Tuning a nanobody against ribulose-phosphate 3-epimerase

The target is ribulose-phosphate 3-epimerase from Candidatus Magasanikbacteria: MRPSVFAPAVLAHTFLEFESQIKKIDIGLFPYVHIDVMDGKFVPHTSFKEIDRLEGLASNLPFELHLMVEDPLAELEKWAAVGNVFRIIFHIESGRNLDVAMALAEDTELAVGLAIKPQTPLSSLVPYLDRIDVAQFMTVNPGAQGEKFIAGVLENISEFNKSREGILTSVDGAVNLTTLPELIKRGVDIFTVGSAFRHAPDVKKTYKAMKAMIASQKIN

The starting binder is a nanobody of 119 residues: EVQLVESGGGLVQPGGSLRLSCAASGRTLSDELIGWFRQAPGQEREFVALIAWDGSFTDYSDSAKGRFTISRDNAKNTVYLQMNSLKPEDTGVYFCAAFDDDDEDWAYWGQGTQVTVSS

Modelled complex:
């Protein structure tokens, strides 16, 4: 069984909100931060725009960028000076410059992943399987808060895992103590956790409970 | 450090009920998670239920959901497993365990209590 990874997701509309969320999760438990990047076009919301202020951030966590943007090439160029970005998760549904943006990330030695919406056919990933390290399954509609878990995605995850070889499977959306058991059963490698950590009174306790649920499967 | 002692097992007919207790002694367990596991003869130990020590969270295996209830009594430093609608396949030794933060695993185990569901 591969080691399971929990990655905190930060969805922030202002830089101050971003700093506050980072401070809450930068507690020595997580290998990186998953940053939601939104342009107001691919999704109806925007994320903070002051990327240059990251130089002053009191955190050494590596960044994974989730690009919920219409033009991922233009967005990737904005992040070029940020030295702790290690992986880009593009959306397969981005209709502009996706292949060029992926090639740029490859040429700059960034790890590459693709996110897929619940309604997008799993077969859409087939042309990209030899170019990605991570397949990210959105378990809610991207960019919306309070969205309900879309259980139909579980079948897509199971089907993908039959032949994924070295590609890691990631889930993003409504990952919490209630949904986690079904995700564990489907063989998910990376659990991207947003609101369950943001709203937790004690992130460390929530993390411990999630780890205990993983450990319970090893006993079985 | 932490010592766990199970009690409440026994022989019961199908459809019956039992209440298992897991008494903890030693240091206060304010951050610990407590779980119930079971093992039938010749089988691997399997998860039944868990509870956060503060009661904020519970989880159940598919076979336990709807029939078993995990709870705790802080005054008695005790965790309970109420088992209803018992079936022959529930037969086994029931263990309680405590999750260890450093190992990130179920590291502290009781000796077990036998549950037998038979006509």
């Amino acid at each position: 069984m591969r080691p399971s990874v929990f990655a905190p997701a930060v969805l922030a509309h202002t830089f101050l909100e971003f700093e506050s969320q980072i401070k809450k999760i930068d507690i020595g438990l997580f290998p990186y931060v998953h940053i939601d990047v939104m342009d107001g076009k691919f999704v109806p919301h925007t994320s903070f725009k002051e990327i240059d202020r990251l130089e002053g951030l009191a955190s050494n966590l590596p960044f994974e960028l989730h690009l919920m943007v219409e033009d991922p090439l233009a967005e990737l160029e904005k992040w070029a000076a940020v030295g702790n970005v290690f992986r880009i998760i593009f959306h397969i549904e981005s209709g502009r410059n996706l292949d060029v943006a992926m090639a740029l990330a490859e040429d700059t030695e960034l790890a590459v992943g693709l996110a897929i919406k619940p309604q997008t056919p799993l077969s859409s990933l087939v042309p990209y399987l030899d170019r990605i390290d991570v397949a990210q399954f959105m378990t809610v509609n991207p960019g919306a808060q309070g969205e309900k878990f879309i259980a139909g995605v579980l079948e897509n995850i199971s089907e993908f895992n039959k032949s994924r070889e070295g590609i890691l499977t990631s889930v993003d959306g409504a990952v919490n103590l209630t949904t986690l058991p079904e995700l564990i059963k489907r063989g998910v490698d990376i659990f991207t956790v947003g609101s369950a950590f943001r709203h937790a009174p004690d992130v460390k306790k929530t993390y411990k409970a999630m780890k205990a649920m993983i450990a319970s499967q090893k006993i079985n | 450090e932490v010592q766990l002692v199970e009690s409440g097992g026994g022989l019961v007919q199908p459809g019956g009920s039992l209440r298992l207790s897991c008494a903890a002694s030693g240091r206060t367990l304010s951050d610990e998670l407590i779980g119930w596991f079971r093992q039938a003869p010749g089988q691997e130990r399997e998860f039944v239920a868990l509870i956060a020590w503060d009661g904020s969270f519970t989880d159940y295996s598919d076979s336990a959901k709807g029939r078993f209830t995990i709870s705790r009594d802080n005054a008695k430093n005790t965790v309970y497993l109420q088992m209803n609608s018992l079936k022959p396949e529930d037969t086994g030794v029931y263990f309680c365990a405590a999750f260890d933060d450093d190992d990130e695993d179920w590291a502290y185990w009781g000796q077990g209590t036998q549950v037998t569901v038979s006509s």

The site is mostly helical and lies near the target's C-terminus. Target residues Lys204, Lys208 and Lys211 give it positive charge, while Tyr207, Ala209, Ala212, Met213, Ala215, Ser216 and Ile219 continue the surface, with Leu177 and Lys185 nearby. Numbering runs sequentially along each chain, with no antibody scheme.

All structures and binding effects here are computed predictions, not experimental findings. Each step makes one change to the parent, the best design so far, and is compared with it.

1. What does L33Q do in CDR1? The modelled interaction gets weaker. The binder's Leu33 packs against target Lys208 and Ala209. Glutamine still meets Ala209 and hydrogen-bonds to the Lys208 backbone, but binder Trp106 loses its hydrogen bond to target Ser216. A polar amide seems a poor exchange for hydrocarbon here, and leucine stays.

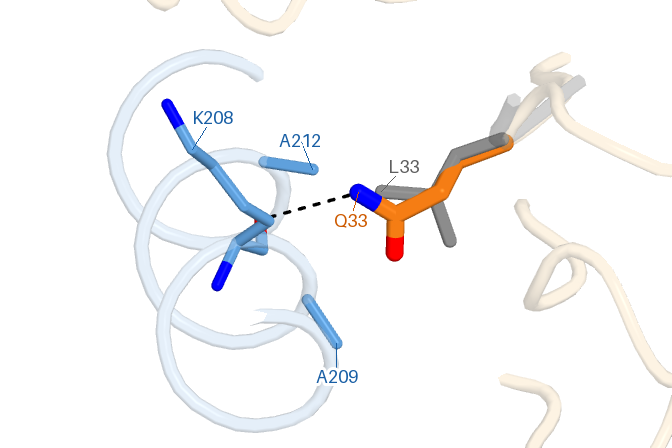
L33Q is shown with the old side chain in gray, the new one in orange and target Lys208, Ala209 and Ala212 in blue. Dashes in these pictures mark polar contacts in a single prediction; the text goes by what most predictions agree on, which may be fewer bonds.

2. How does W53E, in CDR2, fare? It brings a predicted gain. The tryptophan has no steady contact with the target, whereas glutamate lies against target Lys208 and forms a salt bridge with it. Elsewhere, binder Leu50 settles onto target Ala212, and binder Asp62 is no longer near the like charge of target Glu182. The new charge pair is the likeliest cause, though these adjustments may contribute. This design becomes the parent.

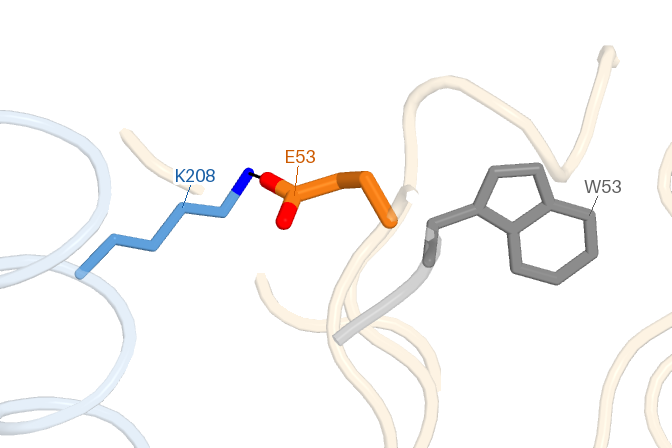
W53E is shown with target Lys208.

3. What about A52V, next door? It is expected to enhance affinity. Alanine makes no lasting contact, and valine only grazes target Ala209. So light a touch hardly explains the result, although the branched side chain might fill a gap or steady the loop. The parent now carries W53E+A52V.

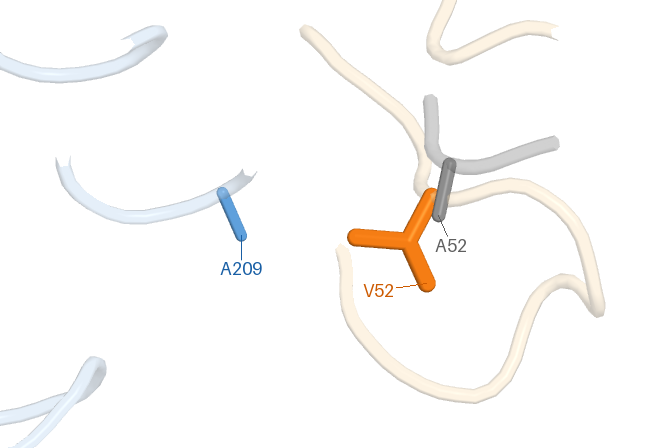
A52V is shown with target Ala209.

4. In CDR3, what follows from F99M? The change is predicted to destabilize the complex. Methionine reaches the same target residues as phenylalanine, namely Lys208, Lys211 and Ala212, so the contacts alone do not account for this. A flat, rigid ring may cover the lysine stems better than a flexible chain. Phenylalanine is kept.

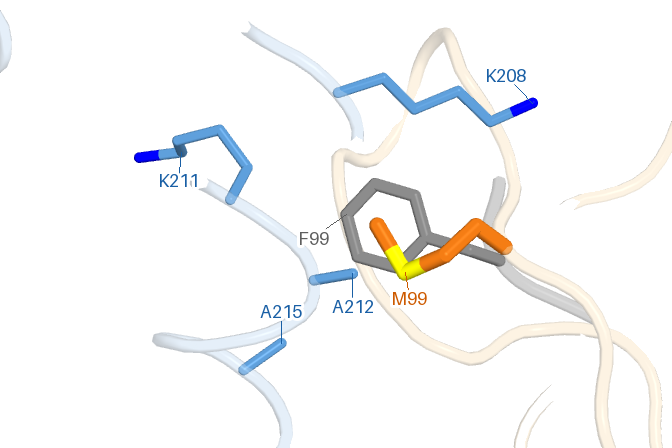
F99M is shown with target Lys208, Lys211, Ala212 and Ala215.

5. Back in CDR1, how does L33I compare? Predicted binding is about the same. In the current parent, leucine rests on target Lys208, Ala209 and Ala212, and isoleucine does likewise. Binder Asp31 adds a backbone hydrogen bond with target Lys208, and binder Phe99 reaches target Ala215, without a net benefit. Either hydrocarbon shape appears to fit, and the parent stands.

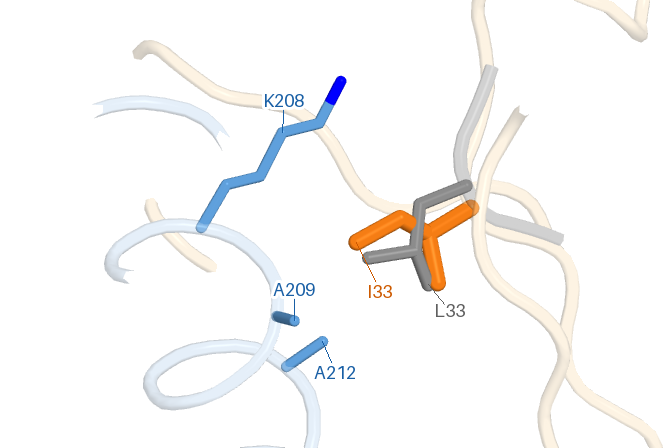
L33I is shown with target Lys208, Ala209 and Ala212.

6. What is the effect of W106F in CDR3? The modelled interaction barely changes. The binder's Trp106 covers target Ala212, Ala215 and Ile219 and hydrogen-bonds to Ser216. Phenylalanine gives up that bond and the Ile219 contact, yet packs against both alanines and Ser216. This suggests that the aromatic face matters more than the hydrogen bond. Tryptophan remains.

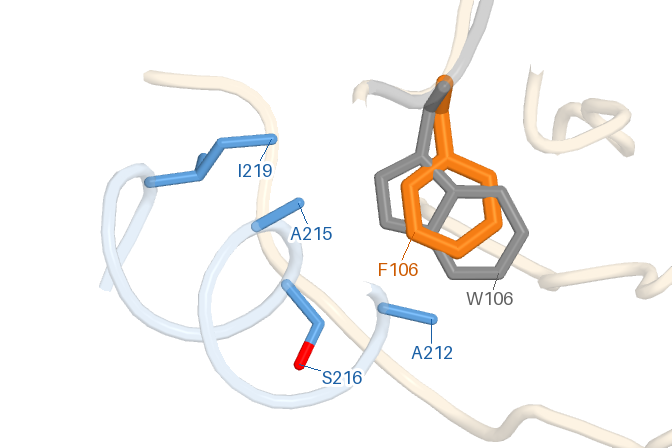
W106F is shown with target Ala212, Ala215, Ser216 and Ile219.

7. Where does I34V, in CDR1, lead? There is no clear predicted gain or loss. Neither side chain holds a contact with the target, so removing a methyl group plausibly leaves the interface undisturbed. The change is not adopted.

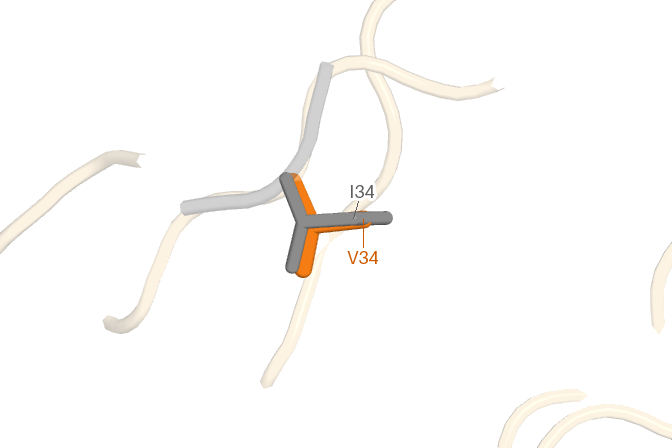
I34V is shown with no target residue close enough to be drawn.

8. What happens with L50E in CDR2? The predicted loss is large. The binder's Leu50 sits on target Ala212 and Met213, and glutamate trades both for a hydrogen bond to target Ser216. Unlike the glutamate at binder position 53, it finds no lysine partner. Bringing an unpaired charge to a nonpolar patch probably costs more than the bond repays, and leucine is retained.

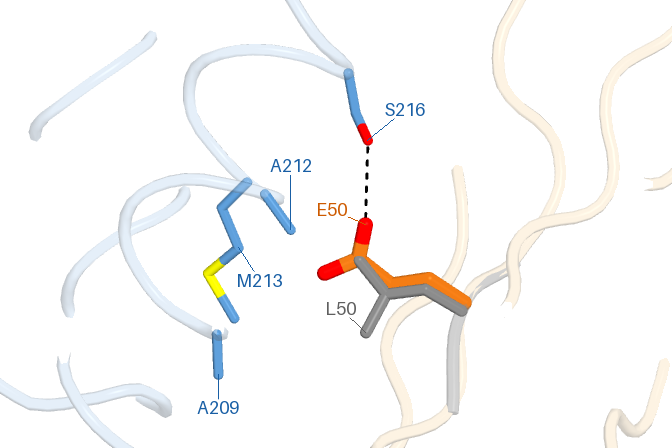
L50E is shown with target Ala209, Ala212, Met213 and Ser216.

9. How does the complex respond to D105W in CDR3? The modelled interaction gets much weaker. Aspartate only brushes target Ala215, and tryptophan finds no steady contact. The binder also shifts: its Leu33 leaves target Lys208 and Ala209, its Leu50 moves from target Met213 to Ser216, and its Phe57 picks up target Ala209 and Ala212. The large ring may upset the loop and, through it, the docking. Aspartate stays.

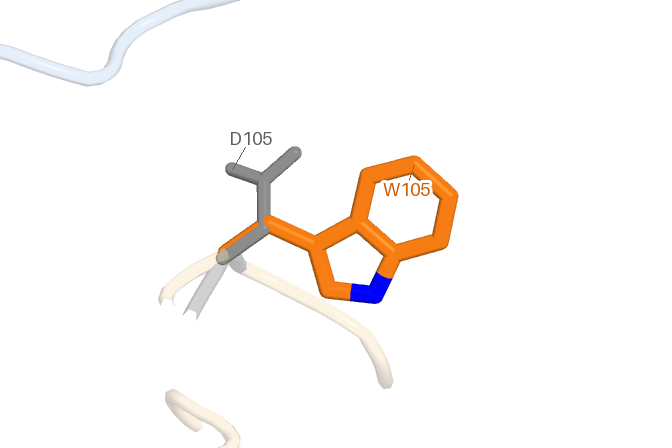
D105W is shown with the old binder laid onto the new pose and no target residue close enough to be drawn.

10. What does F57E do in CDR2? It is expected to reduce affinity sharply. The binder's Phe57 lies against target Leu177 and Met213. Glutamate keeps Leu177 and hydrogen-bonds to target Thr206, but loses Met213. Other contacts reshuffle: binder Asp54 pairs with target Lys205, while the salt bridge from binder Asp62 to target Lys185 and the hydrogen bond from binder Glu104 to target Tyr207 disappear. The ring seems to anchor this hydrophobic edge, and it is kept.

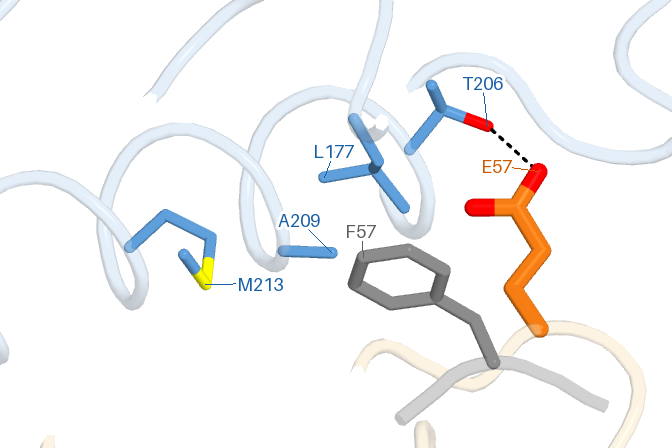
F57E is shown with target Leu177, Thr206, Ala209 and Met213.

11. And E104F, in CDR3? Predicted affinity stays roughly level. Glutamate packs against target Tyr207 and Lys211, hydrogen-bonding to the first and forming a salt bridge with the second. Phenylalanine replaces these polar links with broader packing on the target's Leu29, Tyr207, Lys208 and Lys211. A lysine offers both a charged tip and a hydrocarbon stem, which may be why either chemistry serves. The parent is unchanged.

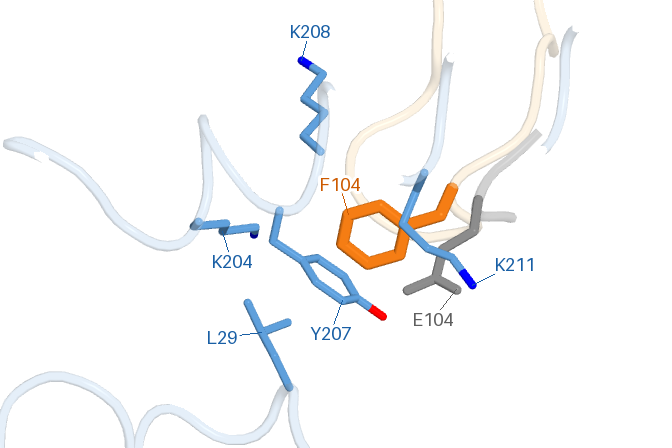
E104F is shown with target Leu29, Lys204, Tyr207, Lys208 and Lys211.

12. What comes of W106V? The result is a large predicted loss. The variant yields no reliable model of the complex, so valine's contacts cannot be described. Since phenylalanine is tolerated here, valine is presumably too small to cover the surface around target Ala212 and Ala215. Tryptophan is retained.

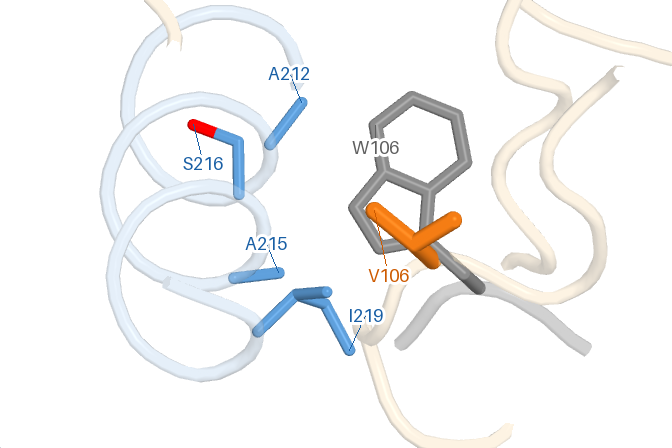
W106V is shown with target Ala212, Ala215, Ser216 and Ile219.

13. How does D101S, also in CDR3, turn out? The modelled interaction is essentially unchanged. Aspartate packs against target Lys208 and forms a salt bridge with it, while serine scarcely reaches it. The bridge may be dispensable because binder Glu53 pairs with the same lysine. With no advantage to serine, aspartate remains.

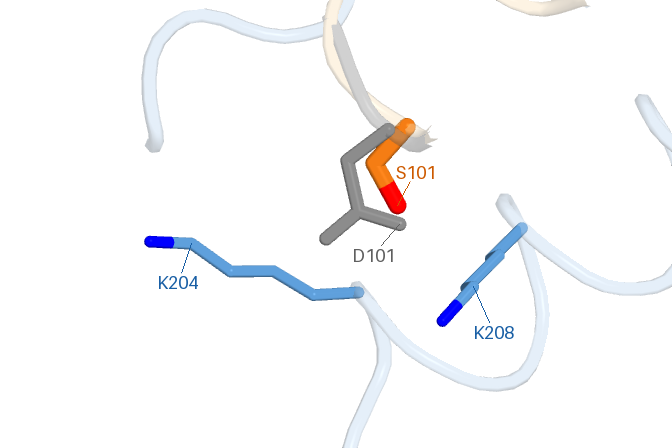
D101S is shown with target Lys204 and Lys208.

14. What does L33G give? It is predicted to destabilize the complex. Glycine loses leucine's packing on target Lys208, Ala209 and Ala212, and binder Phe99 slips off that lysine too. Binder Val52 closes on target Ala209 and binder Asp54 pairs with target Lys205, apparently without making up the difference. Together with glutamine and isoleucine, this points to a need for nonpolar bulk, so leucine stays.

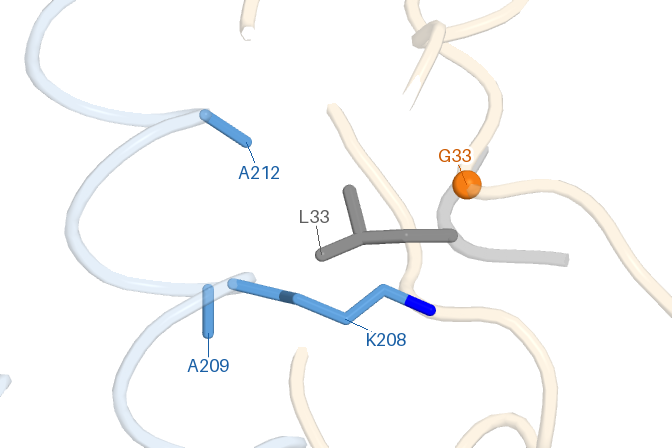
L33G is shown with target Lys208, Ala209 and Ala212.

15. What is the outcome of F57N? The modelled interaction becomes far weaker. Asparagine still touches target Leu177 but loses Met213. Because it is neutral, charge alone is unlikely to explain the result with glutamate, and the missing hydrophobic ring is the better common explanation. The parent keeps phenylalanine.

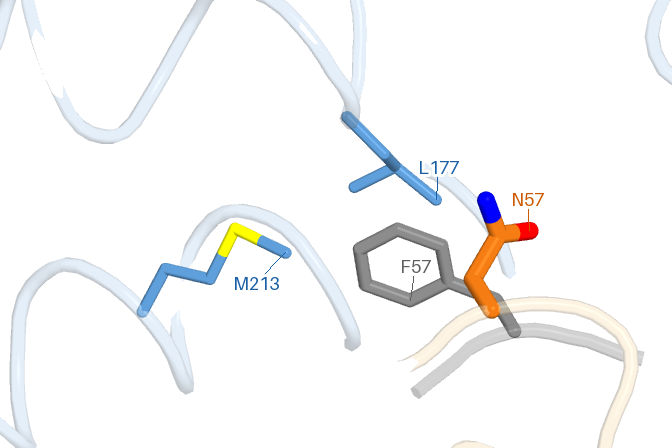
F57N is shown with target Leu177 and Met213.

16. How does F57Q compare with the parent? It carries a heavy predicted loss. Glutamine hydrogen-bonds to target Thr206 and leaves both Leu177 and Met213. Binder Phe47 takes up contact with that methionine, but binder Leu50 comes off target Ala212, and binder Trp106 moves its hydrogen bond from target Ser216 to the Ala212 backbone. Polar bonding again seems unable to replace the ring's packing, and phenylalanine stays.

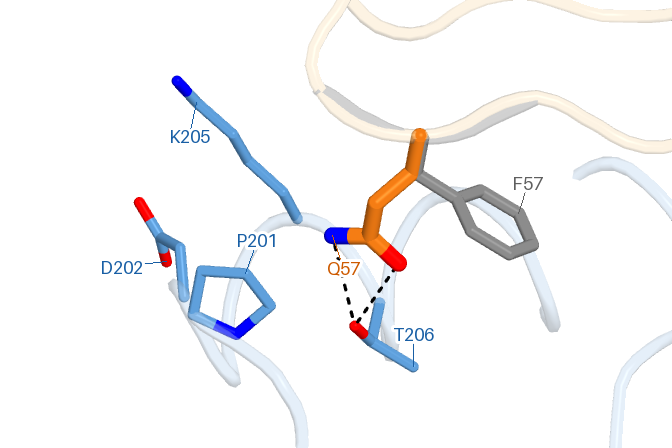
F57Q is shown with the old binder laid onto the new pose, alongside target Pro201, Asp202, Lys205 and Thr206.

17. What does D105F do? It is expected to reduce affinity. Phenylalanine, like aspartate, only skims target Ala215, and binder Trp109 loses its packing on target Ile219. As with tryptophan, the ring gains no real contact and may disturb the loop, though the predicted cost is smaller. Aspartate is kept.

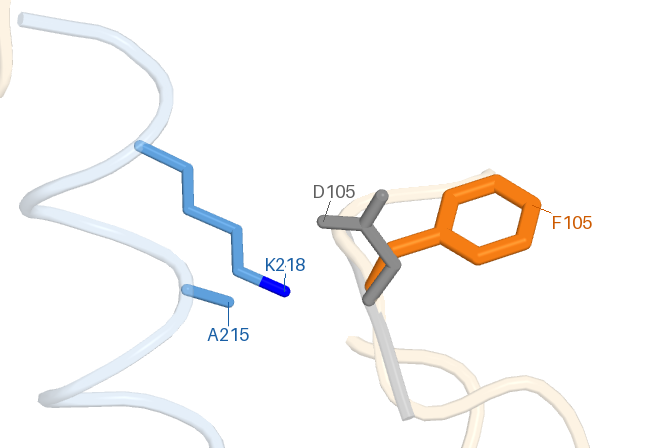
D105F is shown with target Ala215 and Lys218.

The best design overall carries W53E+A52V. It is predicted to bind far more strongly than the starting nanobody, and its interface is modelled with confidence: EVQLVESGGGLVQPGGSLRLSCAASGRTLSDELIGWFRQAPGQEREFVALIVEDGSFTDYSDSAKGRFTISRDNAKNTVYLQMNSLKPEDTGVYFCAAFDDDDEDWAYWGQGTQVTVSS

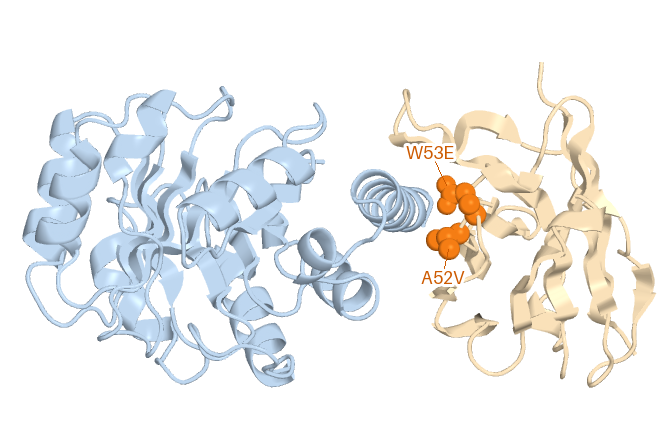
The whole final complex is shown with the target in pale blue, the binder in pale orange and the side chains changed by W53E+A52V as orange spheres.

For this target, the predictions favor nonpolar cover along the helix, with an acidic partner for its Lys208. On the binder, that means Phe57 against target Leu177 and Met213, Leu50 against target Ala212 and Met213, leucine or isoleucine at position 33, phenylalanine rather than methionine at 99, and an aromatic ring at 106. Binder Glu53 supplies the favored charge, with valine preferred to alanine at 52. Binder positions 34, 101 and 104 each tolerate the alternative tried. Framework residues Phe37, Arg45 and Trp109 meet target Ile219, Phe47 meets target Ser216 and Asp62 meets target Lys185, but their importance is untested. The predictions argue against the polar replacements tried at binder positions 33, 50 and 57, even those that add a hydrogen bond, and against glycine at 33, valine at 106 and bulky aromatics at 105.